Interviewer: The target is the Ig-like V-type domain of chicken V-set and immunoglobulin domain-containing protein 1: VVVTVPEKTVNVKTGGNATLLCTYTSSQPLGNFFIQWSFYSAKESQLHTIYYYSEGQSYSYGEFKDRITAATSPGNASITISNMQPSDTGSYTCEVFSPQDDAGQSQKSVIVNVL

The starting nanobody is: EVQLVESGGGLVQPGGSLRLSCAASGRTEGIIYMAWYRQAPGKGRELVAGITRRGSINYADSVKGRFTISRDNAKNTLYLQMNSLRPEDTAVYYCVALSFPGPDDEPYREGAKYYWGQGTLVTVSS

This is the structural model for those sequences.
């Protein structure tokens, strides 16, 4: 599985929405795909899972609960996070799991600055 | 912090049957996918069969119609029923789980990852 993040840095204003673009491709496109987004806080120096997707169901975690809208098309792992705050500044990692692609997983990160 | 223990491997003649078991322990509530992989001598590892939490099943073409994957959720145990075994099925069979954190897990918990058992050897020979 190959993950692509075309915009490696996203700048947003406090209260605004951040769209984090992420797409993926696989040599085994008919298999199941599992998606995770994680957040590494610049202030707290801590890693958090904020979102995952499995089998048509998605879940958001912690302070990102009810703030994440996910893409609905195949091959698209992009999310939009609403009401961004300065504490949301940090690194966001898109990770895609493709078990049928030889237990494959791949990840790419986006830096988000909330100004 | 998921542990996987395989059993049921052994020596069997061509055309015979074996049933593999994989007992999962630890934080099993996060498991969303379990599978059997195998690695034959001198070859790469390949998916044999997988099953998702919701019951979606995938088989390798080479085992379709001969192997059956199943799961006992009460026992947290994955099975592989192998029928009509052939010499080319000889391999070390590995149990694999993909685990995600639950909705109420602490934010510092390790994210999603694959867990692997130690493997069980299946030999198909006259």
């Amino acid at each position: 599985v190959v993950v692509t993040v075309p915009e490696k840095t996203v700048n947003v204003k406090t209260g605004g929405n951040a769209t984090l673009l992420c797409t993926y491709t696989s040599s085994q496109p008919l298999g199941n795909f599992f998606i995770q987004w994680s957040f590494y806080s610049a202030k707290e120096s801590q890693l958090h899972t904020i979102y995952y997707y499995s089998e048509g169901q998605s879940y958001s975690y912690g302070e990102f609960k009810d703030r994440i809208t996910a893409a609905t098309s195949p091959g698209n792992a992009s999310i939009t996070i609403s009401n961004m705050q300065p504490s949301d500044t940090g690194s966001y990692t898109c990770e895609v799991f493709s078990p049928q692609d030889d237990a494959g997983q791949s990840q790419k990160s986006v830096i988000v600055n909330v100004l | 912090e998921v542990q996987l223990v395989e059993s049921g491997g052994g020596l069997v003649q061509p055309g015979g049957s074996l049933r593999l078991s994989c007992a999962a322990s630890g934080r099993t509530e996060g498991i969303i996918y379990m599978a059997w992989y195998r690695q034959a001598p001198g070859k790469g590892r390949e998916l044999v069969a997988g099953i998702t939490r919701r019951g979606s099943i995938n088989y390798a073409d080479s085992v379709k119609g001969r192997f059956t994957i199943s799961r006992d959720n009460a026992k947290n145990t994955l099975y592989l029923q192998m029928n009509s075994l052939r010499p080319e099925d000889t391999a070390v069979y590995y149990c694999v789980a993909l685990s995600f954190p639950g909705p109420d897990d602490e934010p510092y918990r390790e994210g999603a990852k694959y867990y692997w058992g130690q493997g069980t050897l299946v030999t198909v020979s006259s």

All structures and effects on binding here are computed estimates, untested by experiment.

If we make Y33I in the binder's CDR1, numbering sequentially along each chain, do we lose affinity?

Designer: Yes, predicted affinity falls sharply. The tyrosine rests against the target's F34 and P99, whereas the isoleucine variant has no reliable modeled placement. A short, beta-branched side chain may fit that surface poorly. The starting design remains the current lead.

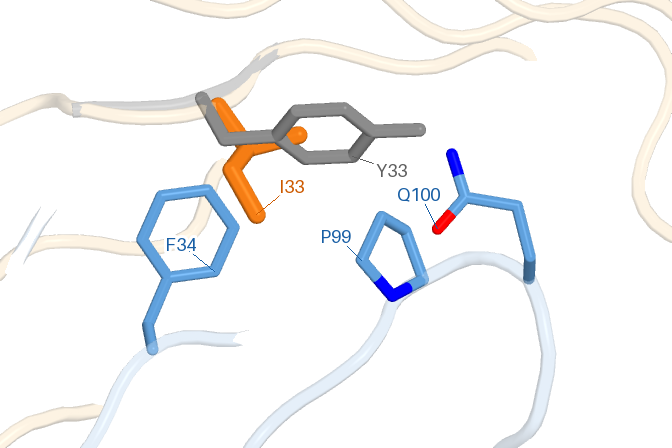
Y33I beside target F34, P99 and Q100, with the old side chain gray, the new one orange and target residues blue. These views use one predicted model apiece and draw its polar contacts as dashes; the text follows the consensus of the predictions, so the two can differ.

Interviewer: Should R53G, in CDR2, go into affinity maturation?

Designer: It's optional, as predicted binding seems unaffected. The arginine only grazes target E55, while glycine hydrogen-bonds to it through the backbone. Binder T52 gains contact with target N32, but CDR3 loses contacts at target H48 and Q46. These changes may cancel out, and R53 stays.

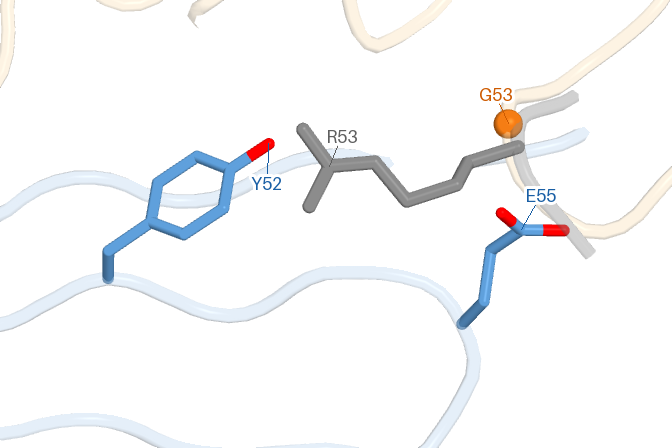
R53G with target Y52 and E55.

Interviewer: Is P107L, in CDR3, expected to increase affinity?

Designer: No, little change is expected. The proline touches target H48, and leucine finds no lasting partner, which suggests that this contact contributes little. The current lead stands.

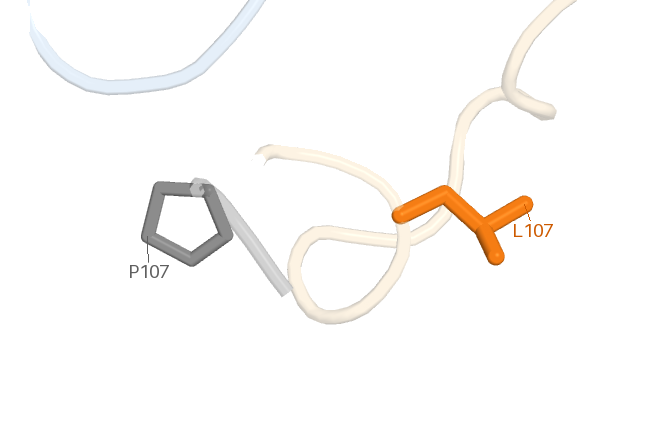
P107L, with the old binder overlaid on the new pose and no target residue near enough to draw.

Interviewer: Is Y33F a gain-of-affinity edit?

Designer: No, modeled affinity is about the same. Phenylalanine meets target F34 and P99 as tyrosine does, so the hydroxyl looks dispensable. Binder P107 slips off target H48 at no apparent cost. The edit isn't kept.

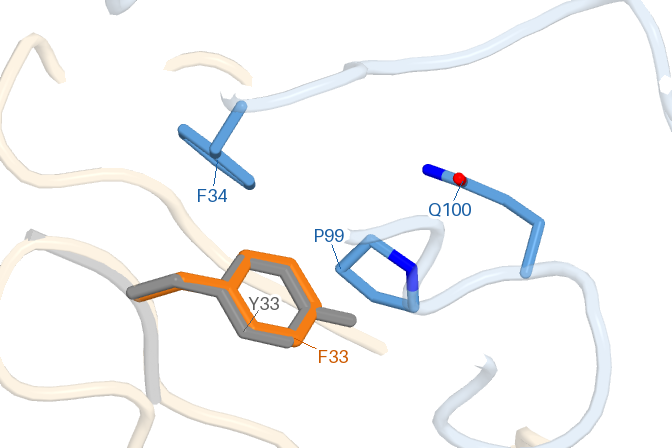
Y33F with target F34, P99 and Q100.

Interviewer: Would the L98F variant, edited in CDR3, be expected to bind less well than the current lead?

Designer: Yes, much weaker binding is predicted. Both side chains lie against target F34 and F97, but other contacts rearrange. Despite gains at target N32 and P99, framework Y37 loses its packing and hydrogen bond with target A103, and binder F100 leaves target I35. The larger ring may push the interface out of register, so leucine stays.

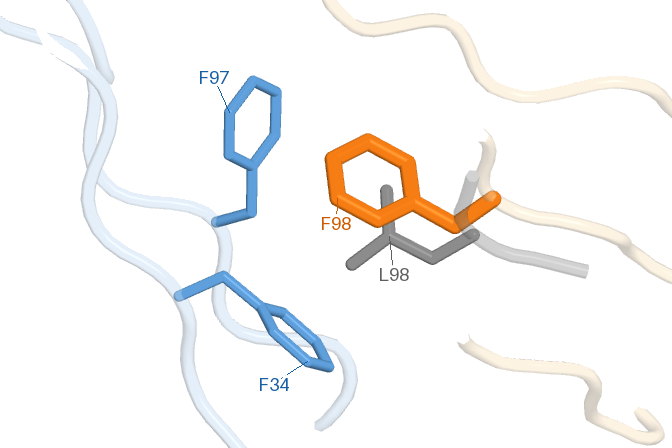
L98F with target F34 and F97.

Interviewer: Should I worry about what Y33N does to binding?

Designer: Yes, binding is predicted to worsen greatly, and no convincing complex emerges. Asparagine is small and polar, probably a poor substitute for a ring covering the target's nonpolar F34 and P99. The edit is dropped.

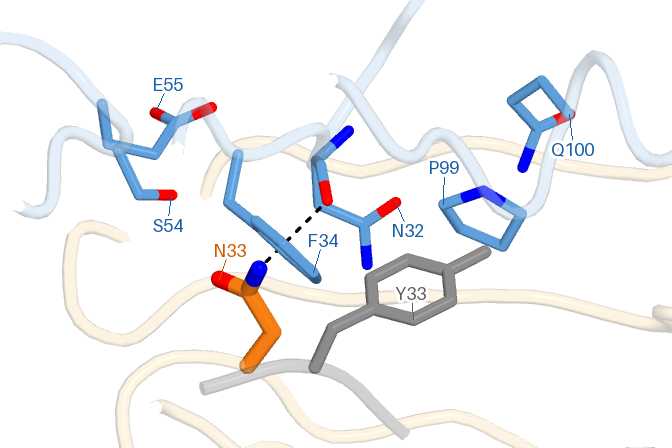
Y33N with target residues including N32, F34 and P99.

Interviewer: If we make A112Q in CDR3, do we lose affinity?

Designer: Yes, computed affinity falls steeply. Alanine nestles against target F97 while its backbone hydrogen-bonds to target Q36. With glutamine, the binder's placement becomes uncertain. There may be too little room for a long polar side chain where the backbone comes so close. Alanine stays.

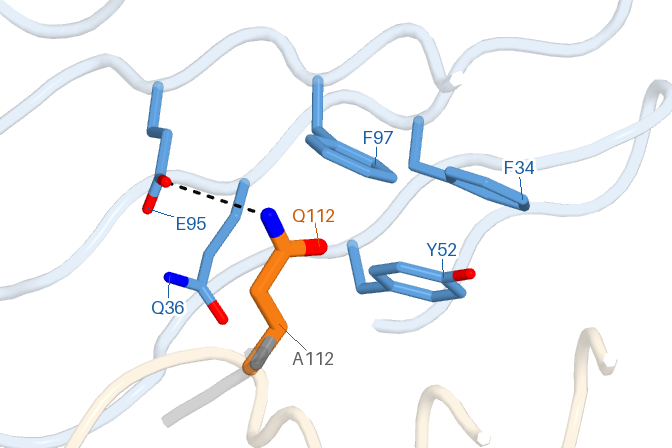
A112Q with target residues including Q36, Y52 and F97.

Interviewer: Does P107Y belong in affinity maturation?

Designer: It's optional; modeled binding seems unaffected. Like leucine, tyrosine gives up proline's contact with target H48 and forms no stable replacement. The position appears tolerant, and the current lead is unchanged.

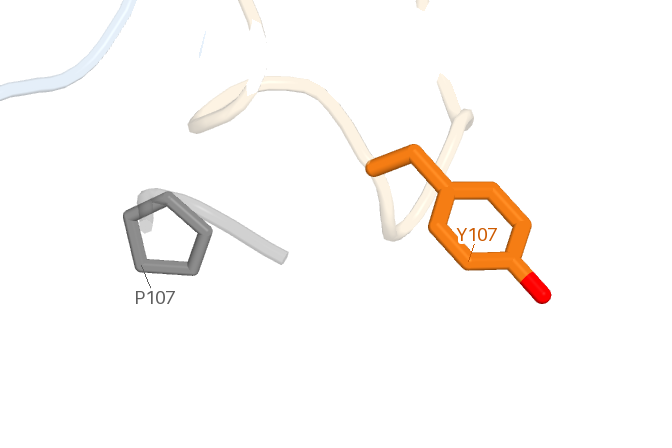
P107Y, with the old binder superimposed on the new pose and no target residue close enough to show.

Interviewer: Is G111L, in CDR3, expected to increase affinity?

Designer: Yes, an increase is expected. Glycine only brushes target Q36 and T49, whereas leucine settles against the target's Q36, L47 and H48. It plausibly buries strand surface that glycine, lacking a side chain, leaves uncovered. G111L joins the current lead.

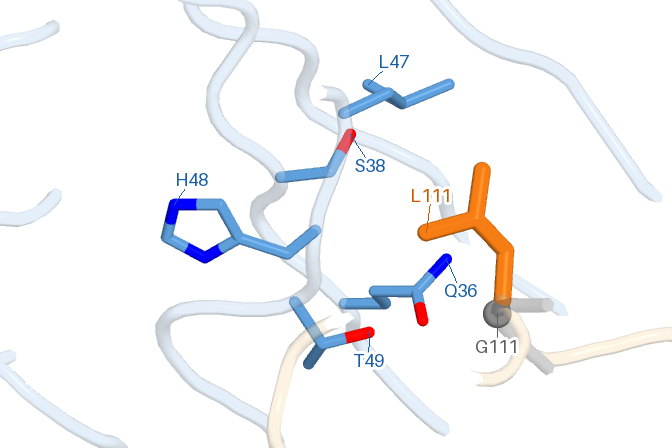
G111L with target Q36, S38, L47, H48 and T49.

Interviewer: On that background, is Y114I in CDR3 a gain-of-affinity edit?

Designer: No, it reduces predicted affinity. Tyrosine spans target F97, A103 and Q105 and hydrogen-bonds to the backbone of target G104. Isoleucine retains only F97, so lost reach and the missing hydroxyl may both matter. Elsewhere, binder N58 gains a hydrogen bond to target Q100, while binder R54 loses its backbone bond to target E55. Tyrosine stays.

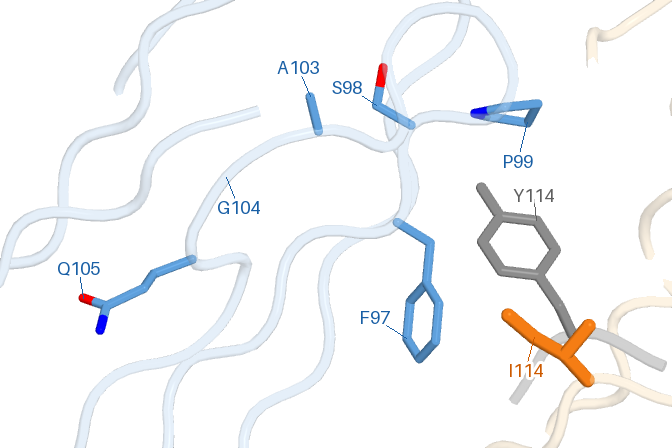
Y114I with target residues including F97, A103, G104 and Q105.

Interviewer: Is weaker binding expected from Y33L?

Designer: No, comparable binding is predicted. Leucine preserves the contacts with target F34 and P99, so an aromatic ring appears unnecessary. It branches farther from the backbone than isoleucine, which may explain their different outcomes, although this background also carries G111L. The current lead keeps Y33.

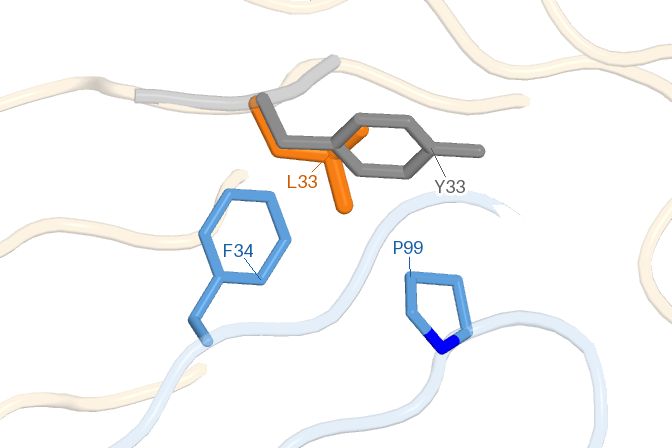
Y33L with target F34 and P99.

Interviewer: Should I worry about what Y108A, in CDR3, does to binding?

Designer: No, it's predicted to leave binding much as it is. Tyrosine leans on target H48. Alanine instead touches target T49 and Y61 and forms a backbone-to-backbone hydrogen bond with T49, perhaps compensating for the missing ring. It isn't carried forward.

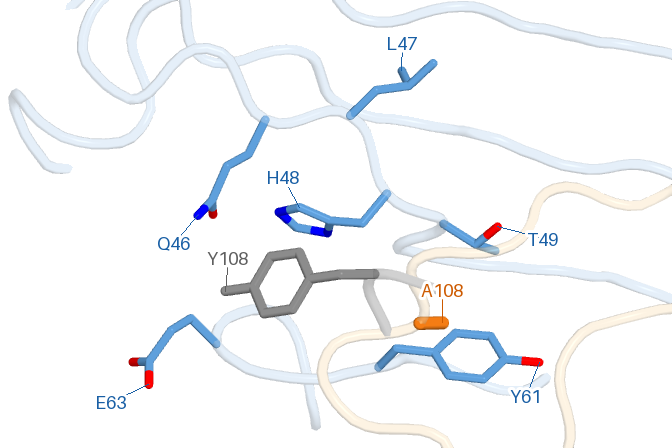
Y108A with target residues including H48, T49 and Y61.

Interviewer: If we make I32S in CDR1 this round, do we lose affinity?

Designer: No, we're predicted to gain it. Serine keeps isoleucine's contact with target F34 and also touches and hydrogen-bonds to target Y52. Binder R53 gains a backbone hydrogen bond to target E55, while binder F100 trades target F34, Q36 and F97 for Y59. A small hydroxyl side chain seems well suited beside the target's tyrosine, though the wider rearrangement may contribute. I32S joins G111L in the current lead.

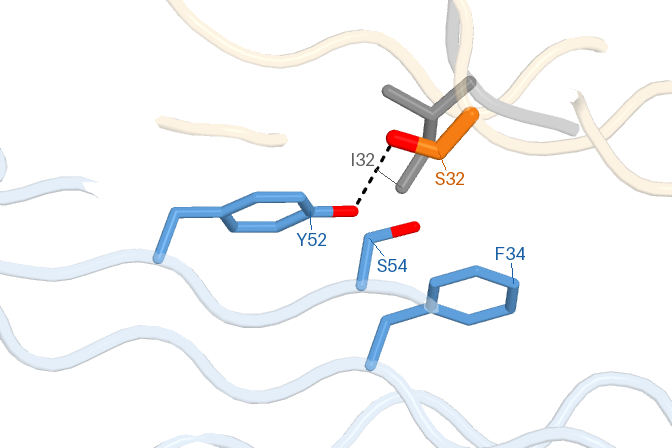
I32S with target F34, Y52 and S54.

Interviewer: With serine now next door, should Y33I go into affinity maturation?

Designer: No, it's predicted to undermine binding severely. Tyrosine still covers target F34 and P99, and isoleucine again leaves the binder without a dependable placement. The same result on a different background supports side-chain shape as the problem. Y33 stays.

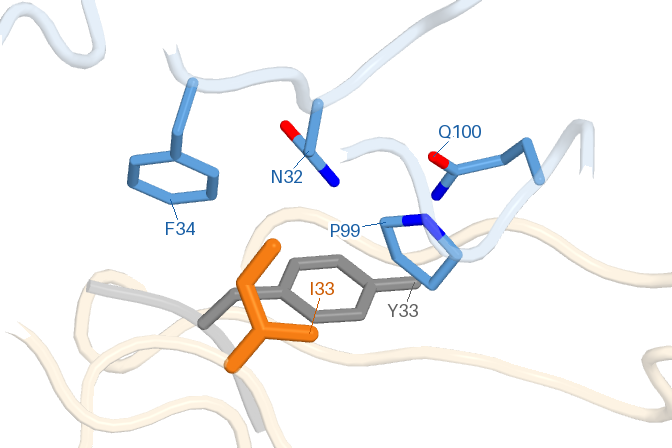
Y33I with target N32, F34, P99 and Q100.

Interviewer: Is D104M, in CDR3, expected to increase affinity?

Designer: No, no real change is expected. Aspartate has no consistent partner, while methionine reaches target S60. Binder P101 gains contact with target Y52 but loses its backbone hydrogen bond to target Y61, and binder P107 also leaves Y61. It looks like an even trade, and the edit isn't adopted.

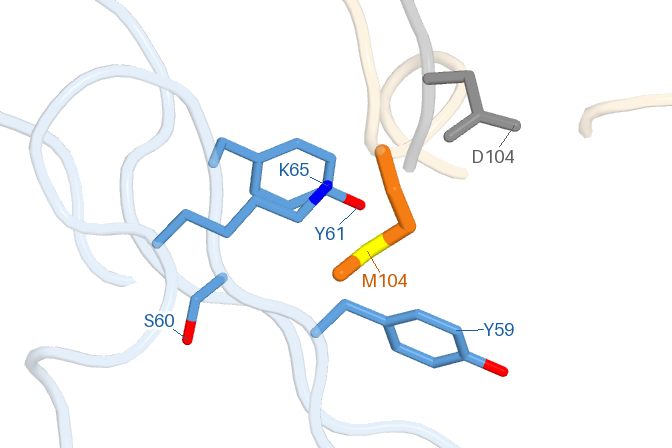
D104M with target Y59, S60, Y61 and K65.

Interviewer: Is K113L, in CDR3, a gain-of-affinity edit?

Designer: No, it lowers computed affinity. Lysine scarcely reaches target F97, leucine holds no contact, and binder P107 comes away from target Y61. These small changes don't readily explain the loss. Lysine stays.

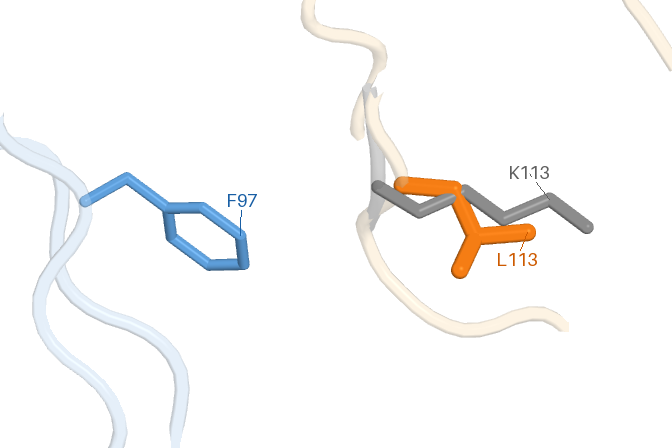
K113L with target F97.

Interviewer: Which design ranks best overall?

Designer: The one carrying I32S+G111L. It is predicted to bind far better than the start, with a confidently modeled interface. Its sequence is: EVQLVESGGGLVQPGGSLRLSCAASGRTEGISYMAWYRQAPGKGRELVAGITRRGSINYADSVKGRFTISRDNAKNTLYLQMNSLRPEDTAVYYCVALSFPGPDDEPYRELAKYYWGQGTLVTVSS

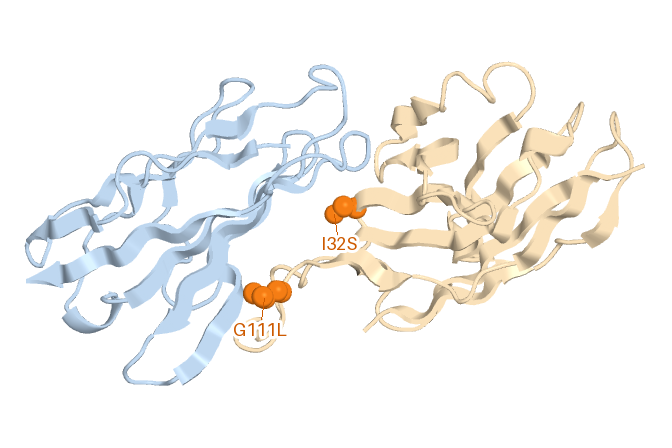
The whole final complex, with the target pale blue, the binder pale orange and the side chains changed by I32S+G111L as orange spheres.

Interviewer: What does this target want from a binder?

Designer: The predictions favor closely fitted nonpolar cover over target F34, F97 and P99. On the binder, that means tyrosine, phenylalanine or leucine at 33, leucine at 98, a small alanine at 112 and tyrosine at 114. They also favor serine at 32, hydrogen-bonding to target Y52, and leucine at 111, covering target Q36 and L47 through T49.

Around that core, CDR2 hydrogen-bonds to target E55, framework Y37 bonds to the backbone of target P99, and binder F100, P101 and P103 lie along target Y52, Y59 and Y61. Binder positions 53, 104, 107 and 108 accept the edits tried, without predicted benefit.

The predictions argue against isoleucine or asparagine at binder position 33, added bulk at 98 or 112, and swapping K113 for leucine or Y114 for isoleucine. Matching the target's shape appears to matter more than simply adding hydrophobic surface.